# Reading an antibody interface on a ComEA family protein

## The target and its site

The target is a ComEA family DNA-binding protein from Thomasclavelia; the sequence below may be one domain of it. Proteins of this family are known for their part in DNA uptake by bacteria. Everything said here about structure and binding comes from computational prediction; nothing has been measured.

Target sequence: MQLPEGENLISLNNASKEQLMTIKGIGDKTADKIIEYRQKQRFNMIEDIKNISGIGDKTYLRIRSLLCL

The binder is an antibody Fv, a heavy and a light variable domain that meet the target through their CDR loops, H1 to H3 and L1 to L3. Residues are numbered sequentially along each chain.

Starting design: VH: QVQLQESGPGLVKPSETLSLTCTVSGYSITGLYYWNWIRQPFGKGLEWMGYIDYDGDTTFNPSLKNRVTISRDTSKNQFSLKLSSVTAADTAVYYCARIDYAGLKLYWGQGTTVTVSS VL: DIQMTQSPSSLSASVGDRVTITCRASQDVYSLLNWYQQKPGKAPKLLIYYASKLQSGVPSRFSGSGSGTDYTFTISSLQPEDIATYFCQQFYNHTSTFGGGTKLEIK

Computed backbone of the complex, before any changes:
């Protein structure tokens, strides 16, 4: 994983609920779904976030640059 | 190192539009940050006005009721504020700021005072 | 629209006193709340982020706590250099609201 200029990507597998909720389009319920998903299986690639209901292709493209595993 | 500098007129007449520009150096405004306008009326607290994000999408403080427009010029690495129909209540120090999307760190400009007066 | 109610609006205390400032949100802000110190003529300085985490370089006498709608900022032993105005800020739902501020003075 490479940190971007400006220091902080948000880890799908390790970020706190608070960190996840800083992403536009990821509210309380979506953050809970992300946490629930990673408790059952790890995210293996960034696009796996699209497995979370409420995150479609448009949202993914907008936010993917903020994410890391 | 990222630096933000506000510019624009220090005096605006009532009912006119306040216009300010933030010039960003040391980082591209198309980078992974939120580019904000925040103001502080004299002797009062801070009021977040809105941001333009790295995709060019905007979010505004609902209390400002569509008086605010934020735009960017990526070729000049600048983002701008327009506040329409100003009154004396809009007299304030205006800051531009970059918000880091994680850690919520604000990198503030120096601030510029805008006075609304006849 | 999330309202932030900060209290007290002003506070006078002696060096060495424990100082407590509160912010109440009109709805849950999920600890997406920061505390800032602002001295006259300067932009605010971040002290506490995510309600309770101390920003690098900030003295440990500053702390934050709380969750849900109720958040507390504490200076454990007031120092003369702590004269300033203090603000909370919430970031939930991609809007931002600041508390009204607390002007802290030394008796």
């Amino acid at each position: 994983m490479q940190l971007p200029e400006g220091e902080n990507l948000i880890s799908l597998n390790n970020a706190s609920k608070e960190q996840l909720m800083t992403i536009k389009g990821i509210g309380d319920k979506t953050a809970d779904k992300i946490i629930e998903y990673r408790q059952k299986q790890r995210f293996n690639m960034i696009e796996d976030i699209k497995n979370i209901s409420g995150i479609g292709d448009k949202t993914y493209l907008r936010i993917r640059s903020l994410l890391c595993l | 190192q990222v630096q933000l500098q506000e510019s624009g007129p220090g005096l605006v007449k009532p009912s006119e539009t306040l216009s300010l520009t933030c010039t960003v150096s040391g980082y591209s405004i198309t980078g992974l940050y939120y580019w904000n306008w925040i103001r502080q009326p004299f002797g009062k607290g801070l009021e977040w006005m809105g941001y333009i994000d790295y995709d060019g999408d905007t979010t505004f403080n609902p209390s400002l009721k569509n008086r605010v427009t934020i735009s960017r010029d990526t070729s000049k690495n600048q983002f701008s504020l327009k506040l329409s129909s100003v009154t004396a209540a809009d007299t304030a120090v205006y800051y531009c700021a970059r918000i880091d999307y994680a850690g919520l760190k604000l990198y503030w400009g120096q601030g510029t005072t805008v006075t609304v007066s006849s | 629209d999330i309202q932030m109610t900060q209290s007290p609006s002003s506070l006078s205390a002696s060096v060495g006193d424990r100082v407590t400032i509160t912010c109440r949100a009109s709805q849950d802000v999920y600890s997406l709340l920061n505390w800032y110190q602002q001295k006259p003529g300067k932009a605010p300085k971040l002290l506490i982020y995510y309600a309770s985490k101390l920003q690098s370089g900030v003295p440990s006498r500053f702390s934050g706590s709380g969750s849900g709608t109720d958040y507390t900022f504490t200076i454990s032993s007031l120092q003369p250099e702590d004269i300033a105005t203090y603000f909370c800020q919430q970031f939930y739902n991609h809007t931002s609201t600041f508390g009204g501020g607390t002007k802290l003075e030394i008796k």

The site combines a loop from Pro4 to Ile10, a helical patch around Glu18, Met21 and Thr22, the neighboring Lys24, and a second helical patch at Arg62, Ser65 and Leu66. In the starting model, the heavy chain covers the first loop and the Arg62 patch. Its Tyr101 lies over Asn8, Leu9, Ile10 and Leu66, while Tyr33 and Tyr54 hydrogen-bond to the target's backbone. The light chain covers Glu18 to Lys24, largely with tyrosines.

Each step below substitutes residues in the working design, the best so far by prediction.

## First contacts of both chains

Step 1. With valine in place of heavy Asp53, the predicted association with the target seems to deteriorate badly. Asp53 sits in H2, only lightly touching target Lys24. Valine removes a negative charge near that lysine, which may matter, but so slight a contact doesn't explain so large a loss. The model no longer places the complex with confidence, and Asp53 stays.

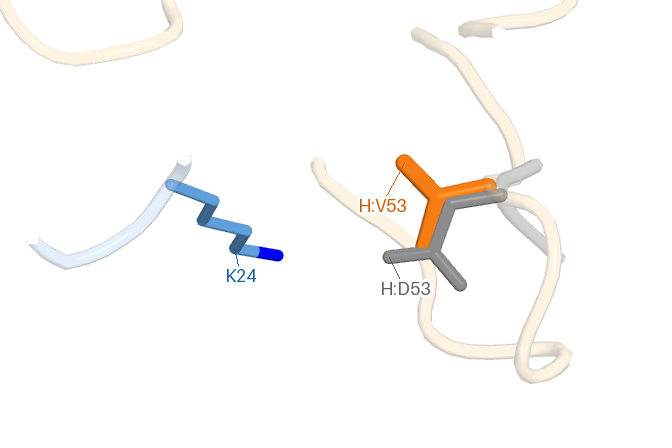
Valine in place of heavy Asp53 near target Lys24, with the old side chain gray, the new one orange and the target's residues blue. Each close-up shows one of several predicted models, with close polar atoms joined by dashes; the text goes by what most predictions agree on, which may be fewer bonds.

Step 2. Leucine in place of heavy Tyr101, serine in place of light Tyr30 and phenylalanine in place of light His94, made together, render the binder far less sticky toward the target, by prediction. Before the change, Tyr101 covers Asn8 and its hydrophobic neighbors, Tyr30 rests against Met21 and Asp28, and His94 hydrogen-bonds to the backbone of Lys24. Leucine and phenylalanine can't form the side-chain hydrogen bonds they replace, a possible reason. No confident model shows the new contacts, the three effects can't be separated, and the working design is unchanged.

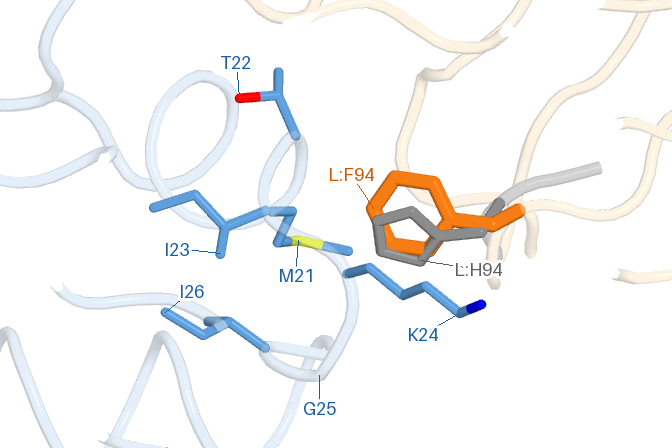
Phenylalanine in place of light His94, near target Thr22, Ile23 and Lys24.

Step 3. Once asparagine replaces heavy Asp100, the binder is predicted to grip the target about as tightly as the working design does. This H3 residue hydrogen-bonds to target Asn8, and asparagine keeps only a light contact there. The two side chains are similar in size and both polar, so the negative charge is probably not essential. Asp100 is kept.

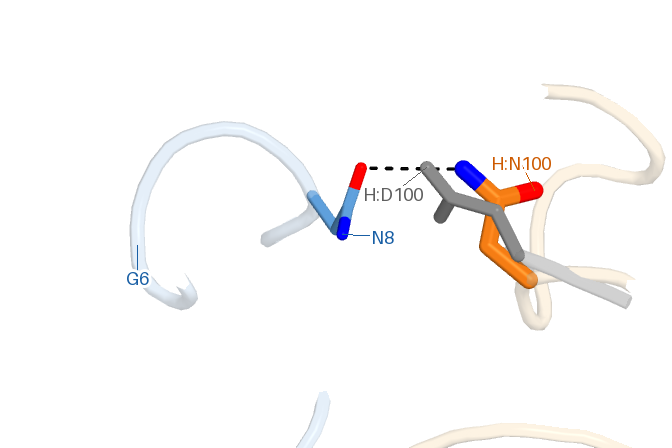
Asparagine in place of heavy Asp100, beside target Gly6 and Asn8.

Step 4. As for lysine in place of heavy Tyr33, aspartate in place of light Leu32 and serine in place of light Tyr50, the binder ends up binding far worse, by prediction. Tyr33 hydrogen-bonds to the backbone of Gly6, Leu32 lies against Glu18 and Met21, and Tyr50 spans Glu18, Gln19 and Thr22. Aspartate would bring a negative charge close to Glu18, a likely problem, though the blame can't be assigned within the trio. The new complex has no reliable model, and all three original residues remain.

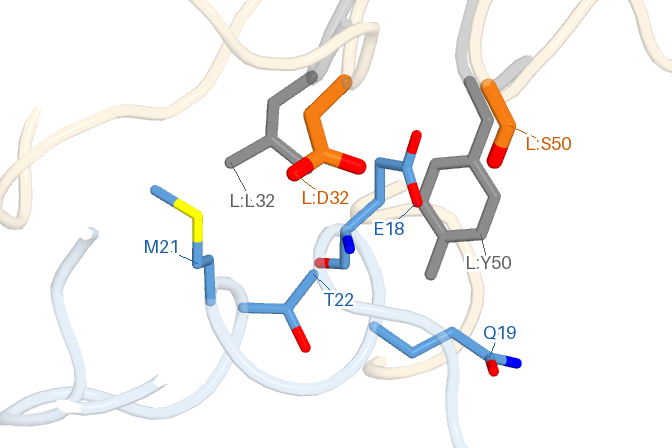
Aspartate in place of light Leu32 and serine in place of light Tyr50, laid onto the earlier pose near target Glu18, Gln19, Met21 and Thr22.

Step 5. With glutamate in place of light Tyr92, the predicted association seems to deteriorate sharply. Tyr92, in L3, lies against Met21. This is a lone substitution, so the loss belongs to it: a charged side chain is probably a poor partner for hydrophobic methionine. Again the model gives no trustworthy pose, and Tyr92 stays.

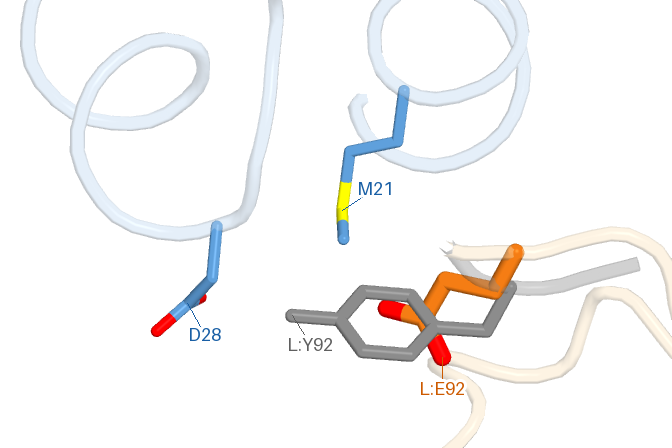
Glutamate in place of light Tyr92, laid onto the earlier pose near target Met21 and Asp28.

## The Glu18 corner and the Asn8 loop

Step 6. Arginine in place of light Ser31 renders the binder stickier toward the target, by prediction. Serine, in L1, only brushes Glu18; arginine forms a salt bridge with it. The opposite charges offer a natural explanation. Elsewhere, heavy Tyr101 gives up Leu66 and gains Thr22. The working design now carries light Arg31.

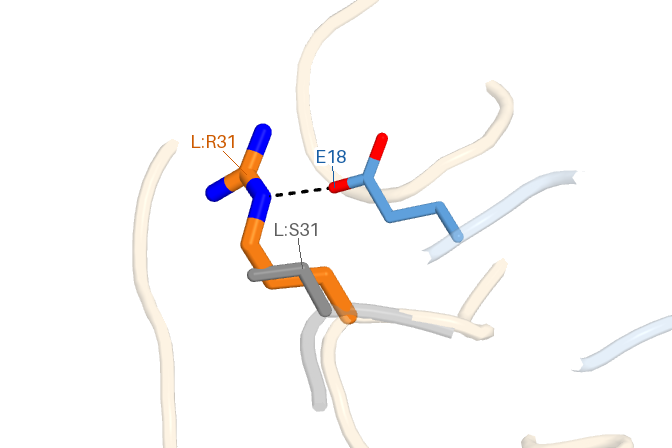
Arginine in place of light Ser31, beside target Glu18.

Step 7. Once glutamine replaces heavy Tyr33, leucine replaces heavy Asp100 and histidine replaces heavy Tyr101, the binder is expected to grip the target about as tightly as the working design does. The pose shifts. Gln33 has no lasting contact, where Tyr33 hydrogen-bonds to Asn8. Leu100 moves from Asn8 to Gly6. His101 leaves the side of Thr22 but hydrogen-bonds to it through its own backbone; its side chain bonds to the backbone of Asn8 and reaches Ile10 and Leu66. Gains and losses may simply offset one another. None of the three is carried forward.

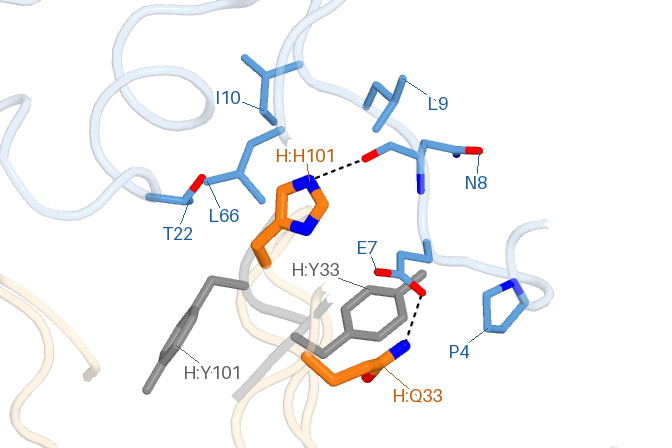
Glutamine in place of heavy Tyr33 and histidine in place of heavy Tyr101, among target residues including Asn8, Ile10, Thr22 and Leu66.

Step 8. As for glutamine in place of heavy Gly103 and phenylalanine in place of light Tyr50, the binder ends up binding better, by prediction. Gly103 only grazes Asn8, whereas Gln103 lies against it, perhaps because it has a side chain to offer. Phe50 keeps Glu18 and Thr22 but loses Gln19. Which substitution helps is not isolated, and both join the working design.

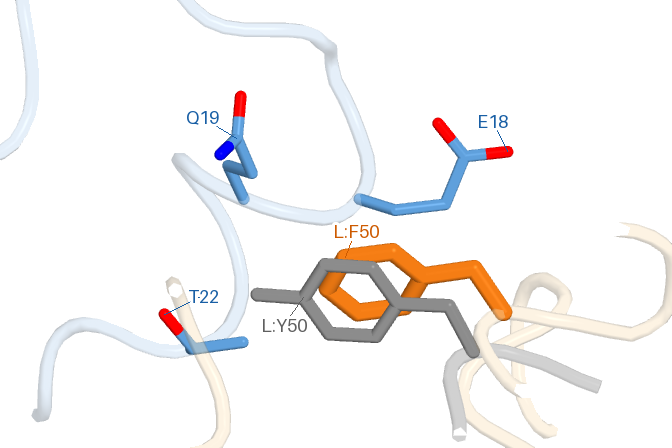
Phenylalanine in place of light Tyr50, near target Glu18, Gln19 and Thr22.

## The first and second heavy-chain loops

Step 9. With arginine in place of heavy Tyr54 and histidine in place of light Phe91, the predicted association seems to deteriorate greatly. Tyr54, in H2, covers Leu66; Arg54 hydrogen-bonds to Ser65 instead. A charged group probably suits Leu66 less well than an aromatic ring. Position 91 has no steady target contact before or after, and heavy Tyr27 and Leu32 also lose contacts, with Glu5 and Ser65. The pair is dropped.

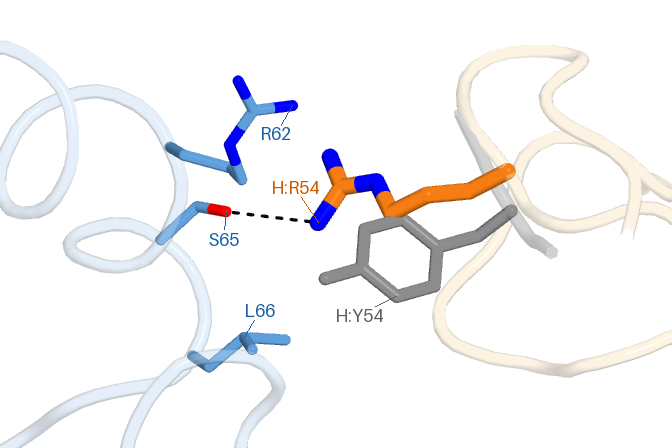
Arginine in place of heavy Tyr54, near target Arg62, Ser65 and Leu66.

Step 10. Tryptophan in place of heavy Tyr27, asparagine in place of heavy Leu32 and leucine in place of heavy Asp55 render the binder stickier toward the target, by prediction. Trp27 loses the old contacts with Pro4 and Glu5. Asn32 trades Ser65 and Leu66 for the Pro4 to Asn8 loop: its backbone hydrogen-bonds to Glu5 and Asn8, and its side chain to the backbone of Asn8 and Ser65. Leu55 rests against Arg62, which Asp55 only skims. Asparagine's polarity plausibly suits this loop, but the trio is untested apart. All three enter the working design.

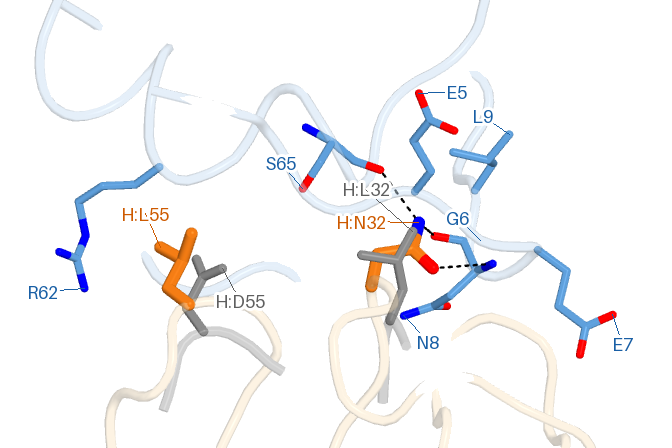
Asparagine in place of heavy Leu32 and leucine in place of heavy Asp55, among target residues including Glu5, Asn8, Arg62 and Ser65.

## The third light-chain loop and the Arg62 patch

Step 11. Once lysine replaces light Tyr92 and glutamate replaces light His94, the binder is predicted to grip the target more loosely than the working design does. Lys92 loses Met21. Glu94 keeps Lys24 and hydrogen-bonds to the backbone of Gly25, but gives up Thr22 and Ile23. Lysine's charge probably fits poorly beside methionine. The shares of the two are unknown, and neither is kept.

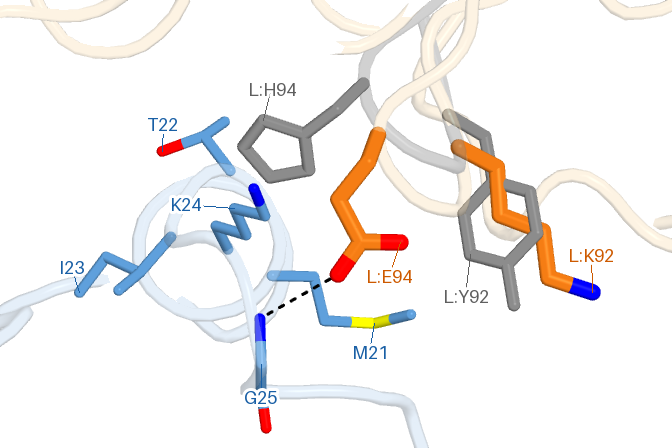
Lysine in place of light Tyr92 and glutamate in place of light His94, near target Met21, Thr22, Ile23, Lys24 and Gly25.

Step 12. As for phenylalanine in place of heavy Asp57 and serine in place of heavy Gln103, the binder ends up binding worse, by prediction. Asp57 forms a salt bridge with Arg62; Phe57 still touches the arginine but has no charge to pair with it, a plausible cost. Ser103 has only a faint contact with Asn8 and loses Gln103's hydrogen bond to the backbone of Leu9. The two losses can't be weighed separately, and the working design stands.

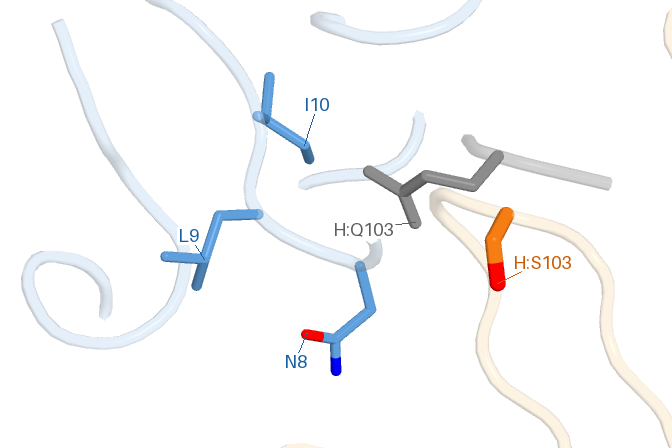
Serine in place of heavy Gln103, near target Asn8, Leu9 and Ile10.

Step 13. With glycine in place of light Tyr92, the predicted association seems to deteriorate. Glycine has no side chain to cover Met21, the likeliest reason. New heavy-chain contacts at Ser65 and Thr22 don't make up for it, and Gln103 loses its bond to Leu9. Tyr92 remains.

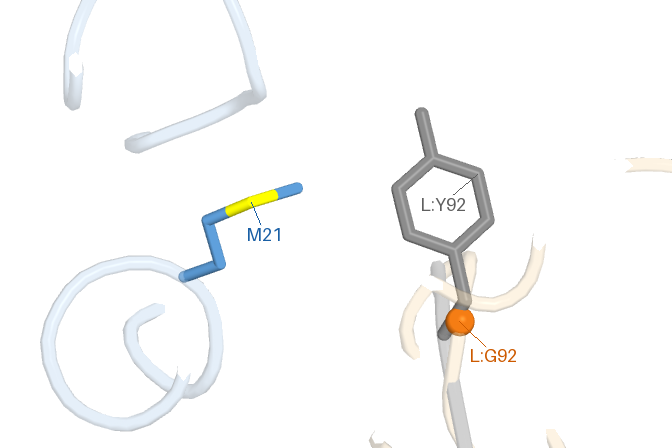
Glycine in place of light Tyr92, beside target Met21.

## The Glu5 to Asn8 loop and the Glu18 patch

Step 14. Valine in place of heavy Asn32, phenylalanine in place of heavy Tyr33 and leucine in place of light Phe50 render the binder less sticky toward the target, by prediction. Val32 touches Leu66 and leaves the Pro4 to Asn8 loop. Phe33 loses the tyrosine's hydrogen bond to the backbone of Glu7, and Leu50 keeps only Glu18. The lost polar groups on H1 may explain part of this, but the trio is not separated. The working design keeps its own residues.

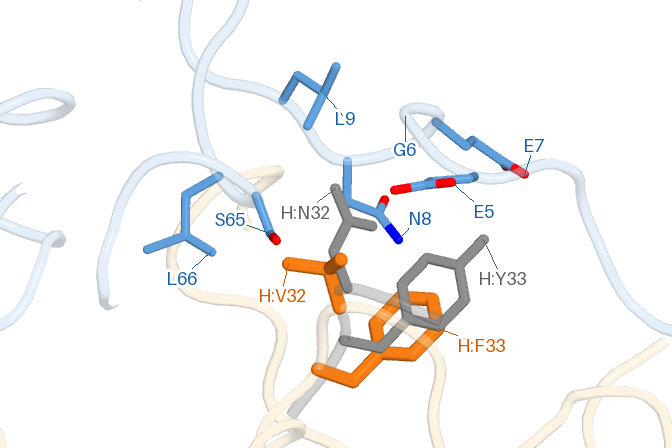
Valine in place of heavy Asn32 and phenylalanine in place of heavy Tyr33, among target residues including Glu5, Glu7, Asn8 and Leu66.

Step 15. Once aspartate replaces heavy Ala102, glycine replaces heavy Gln103 and serine replaces light Tyr30, the binder is predicted to grip the target far more loosely than the working design does. Asp102 loses Ile10 and Thr22, and with them Ala102's backbone hydrogen bond to Gln19. Gly103 has no steady contact. Ser30 keeps Met21 and hydrogen-bonds to Asp28, so the visible damage is mostly in H3. A charge at 102 probably sits badly near Ile10. None of the three is adopted.

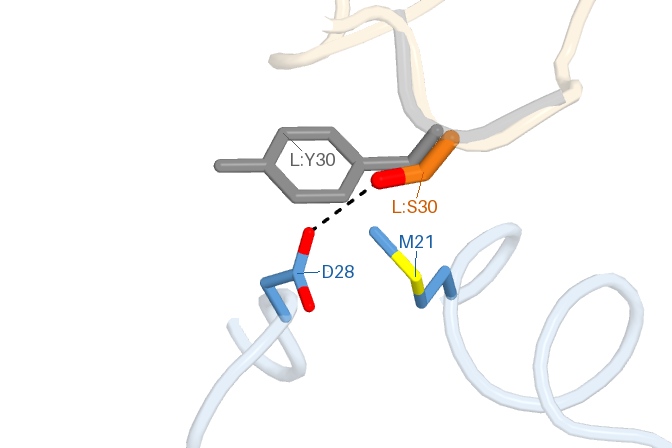
Serine in place of light Tyr30, near target Met21 and Asp28.

Step 16. As for tyrosine in place of heavy Leu55, asparagine in place of heavy Arg98 and tyrosine in place of light Phe50, the binder ends up binding far worse, by prediction. Arg98 forms a salt bridge with Glu7 that uncharged asparagine cannot, a likely contributor. Leu55 rests on Arg62, and Phe50 covers Glu18, Gln19 and Thr22. With no dependable pose for the new complex, the individual effects stay unknown, and the substitutions are set aside.

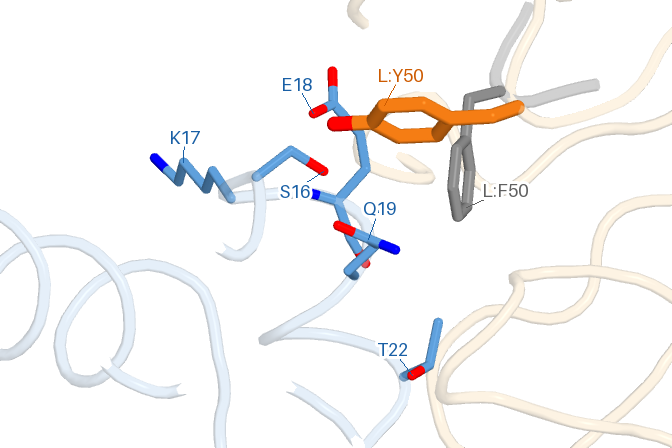
Tyrosine in place of light Phe50, laid onto the earlier pose near target Glu18, Gln19 and Thr22.

Step 17. With leucine in place of heavy Tyr54, lysine in place of heavy Arg98 and lysine in place of light Arg31, the predicted association seems to deteriorate severely. Leu54 loses Pro4, Leu66 and the hydrogen bond to the backbone of Arg62. Lys98 no longer reaches Glu7, and Lys31 only grazes Glu18. Positive charge alone evidently doesn't preserve either salt bridge in this model. The trio is rejected.

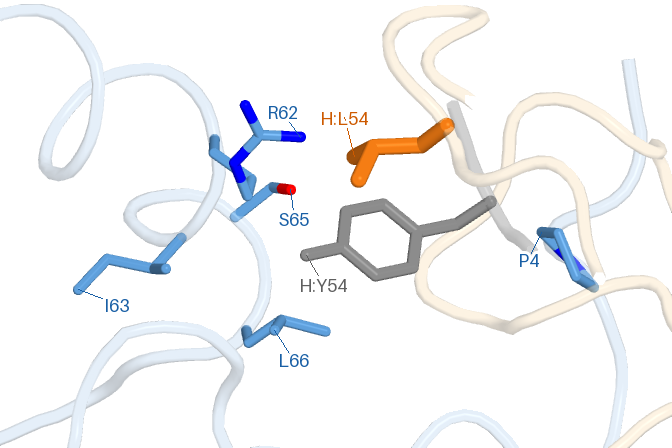
Leucine in place of heavy Tyr54, near target Pro4, Arg62, Ser65 and Leu66.

## The whole interface

The best design is therefore the one reached at step 10, predicted to bind far better than the start. It carries heavy Trp27, Asn32, Leu55 and Gln103, and light Arg31 and Phe50.

Final design: VH: QVQLQESGPGLVKPSETLSLTCTVSGWSITGNYYWNWIRQPFGKGLEWMGYIDYLGDTTFNPSLKNRVTISRDTSKNQFSLKLSSVTAADTAVYYCARIDYAQLKLYWGQGTTVTVSS VL: DIQMTQSPSSLSASVGDRVTITCRASQDVYRLLNWYQQKPGKAPKLLIYFASKLQSGVPSRFSGSGSGTDYTFTISSLQPEDIATYFCQQFYNHTSTFGGGTKLEIK

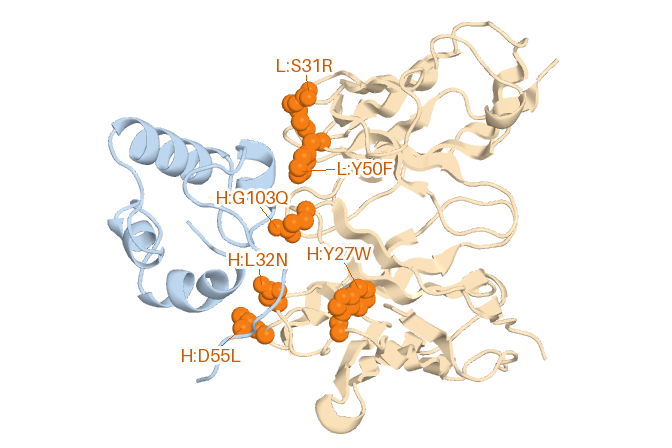
The whole final complex, with the target pale blue, the binder pale orange and the side chains that differ from the start shown as orange spheres.

What does this target want from a binder? At Met21, the predictions favor an aromatic side chain: light Tyr92 outperforms glutamate and glycine in lone substitutions, and lysine fares no better in a pair. At Glu18, they favor arginine at light 31, the clearest single gain; lysine there loses the salt bridge, though in a failing trio.

Around Pro4 to Asn8, the predictions favor polar Asn32 and Tyr33 on the heavy chain, with Arg98 paired to Glu7. Gln103 adds contacts to Asn8 and Leu9. This support comes from combined substitutions, so it is less certain. Heavy position 100 looks tolerant, since asparagine alone changes little.

At the Arg62 patch, the predictions favor Tyr54 for Leu66 and the backbone, and an acid at heavy 57 for Arg62, again from combined changes. Heavy Asp53 is best left alone, even if its contacts don't say why.

Above all, avoid placing charge against Met21, adding negative charge beside Glu18, or trading away a residue that already pairs with Glu7, Glu18 or Arg62.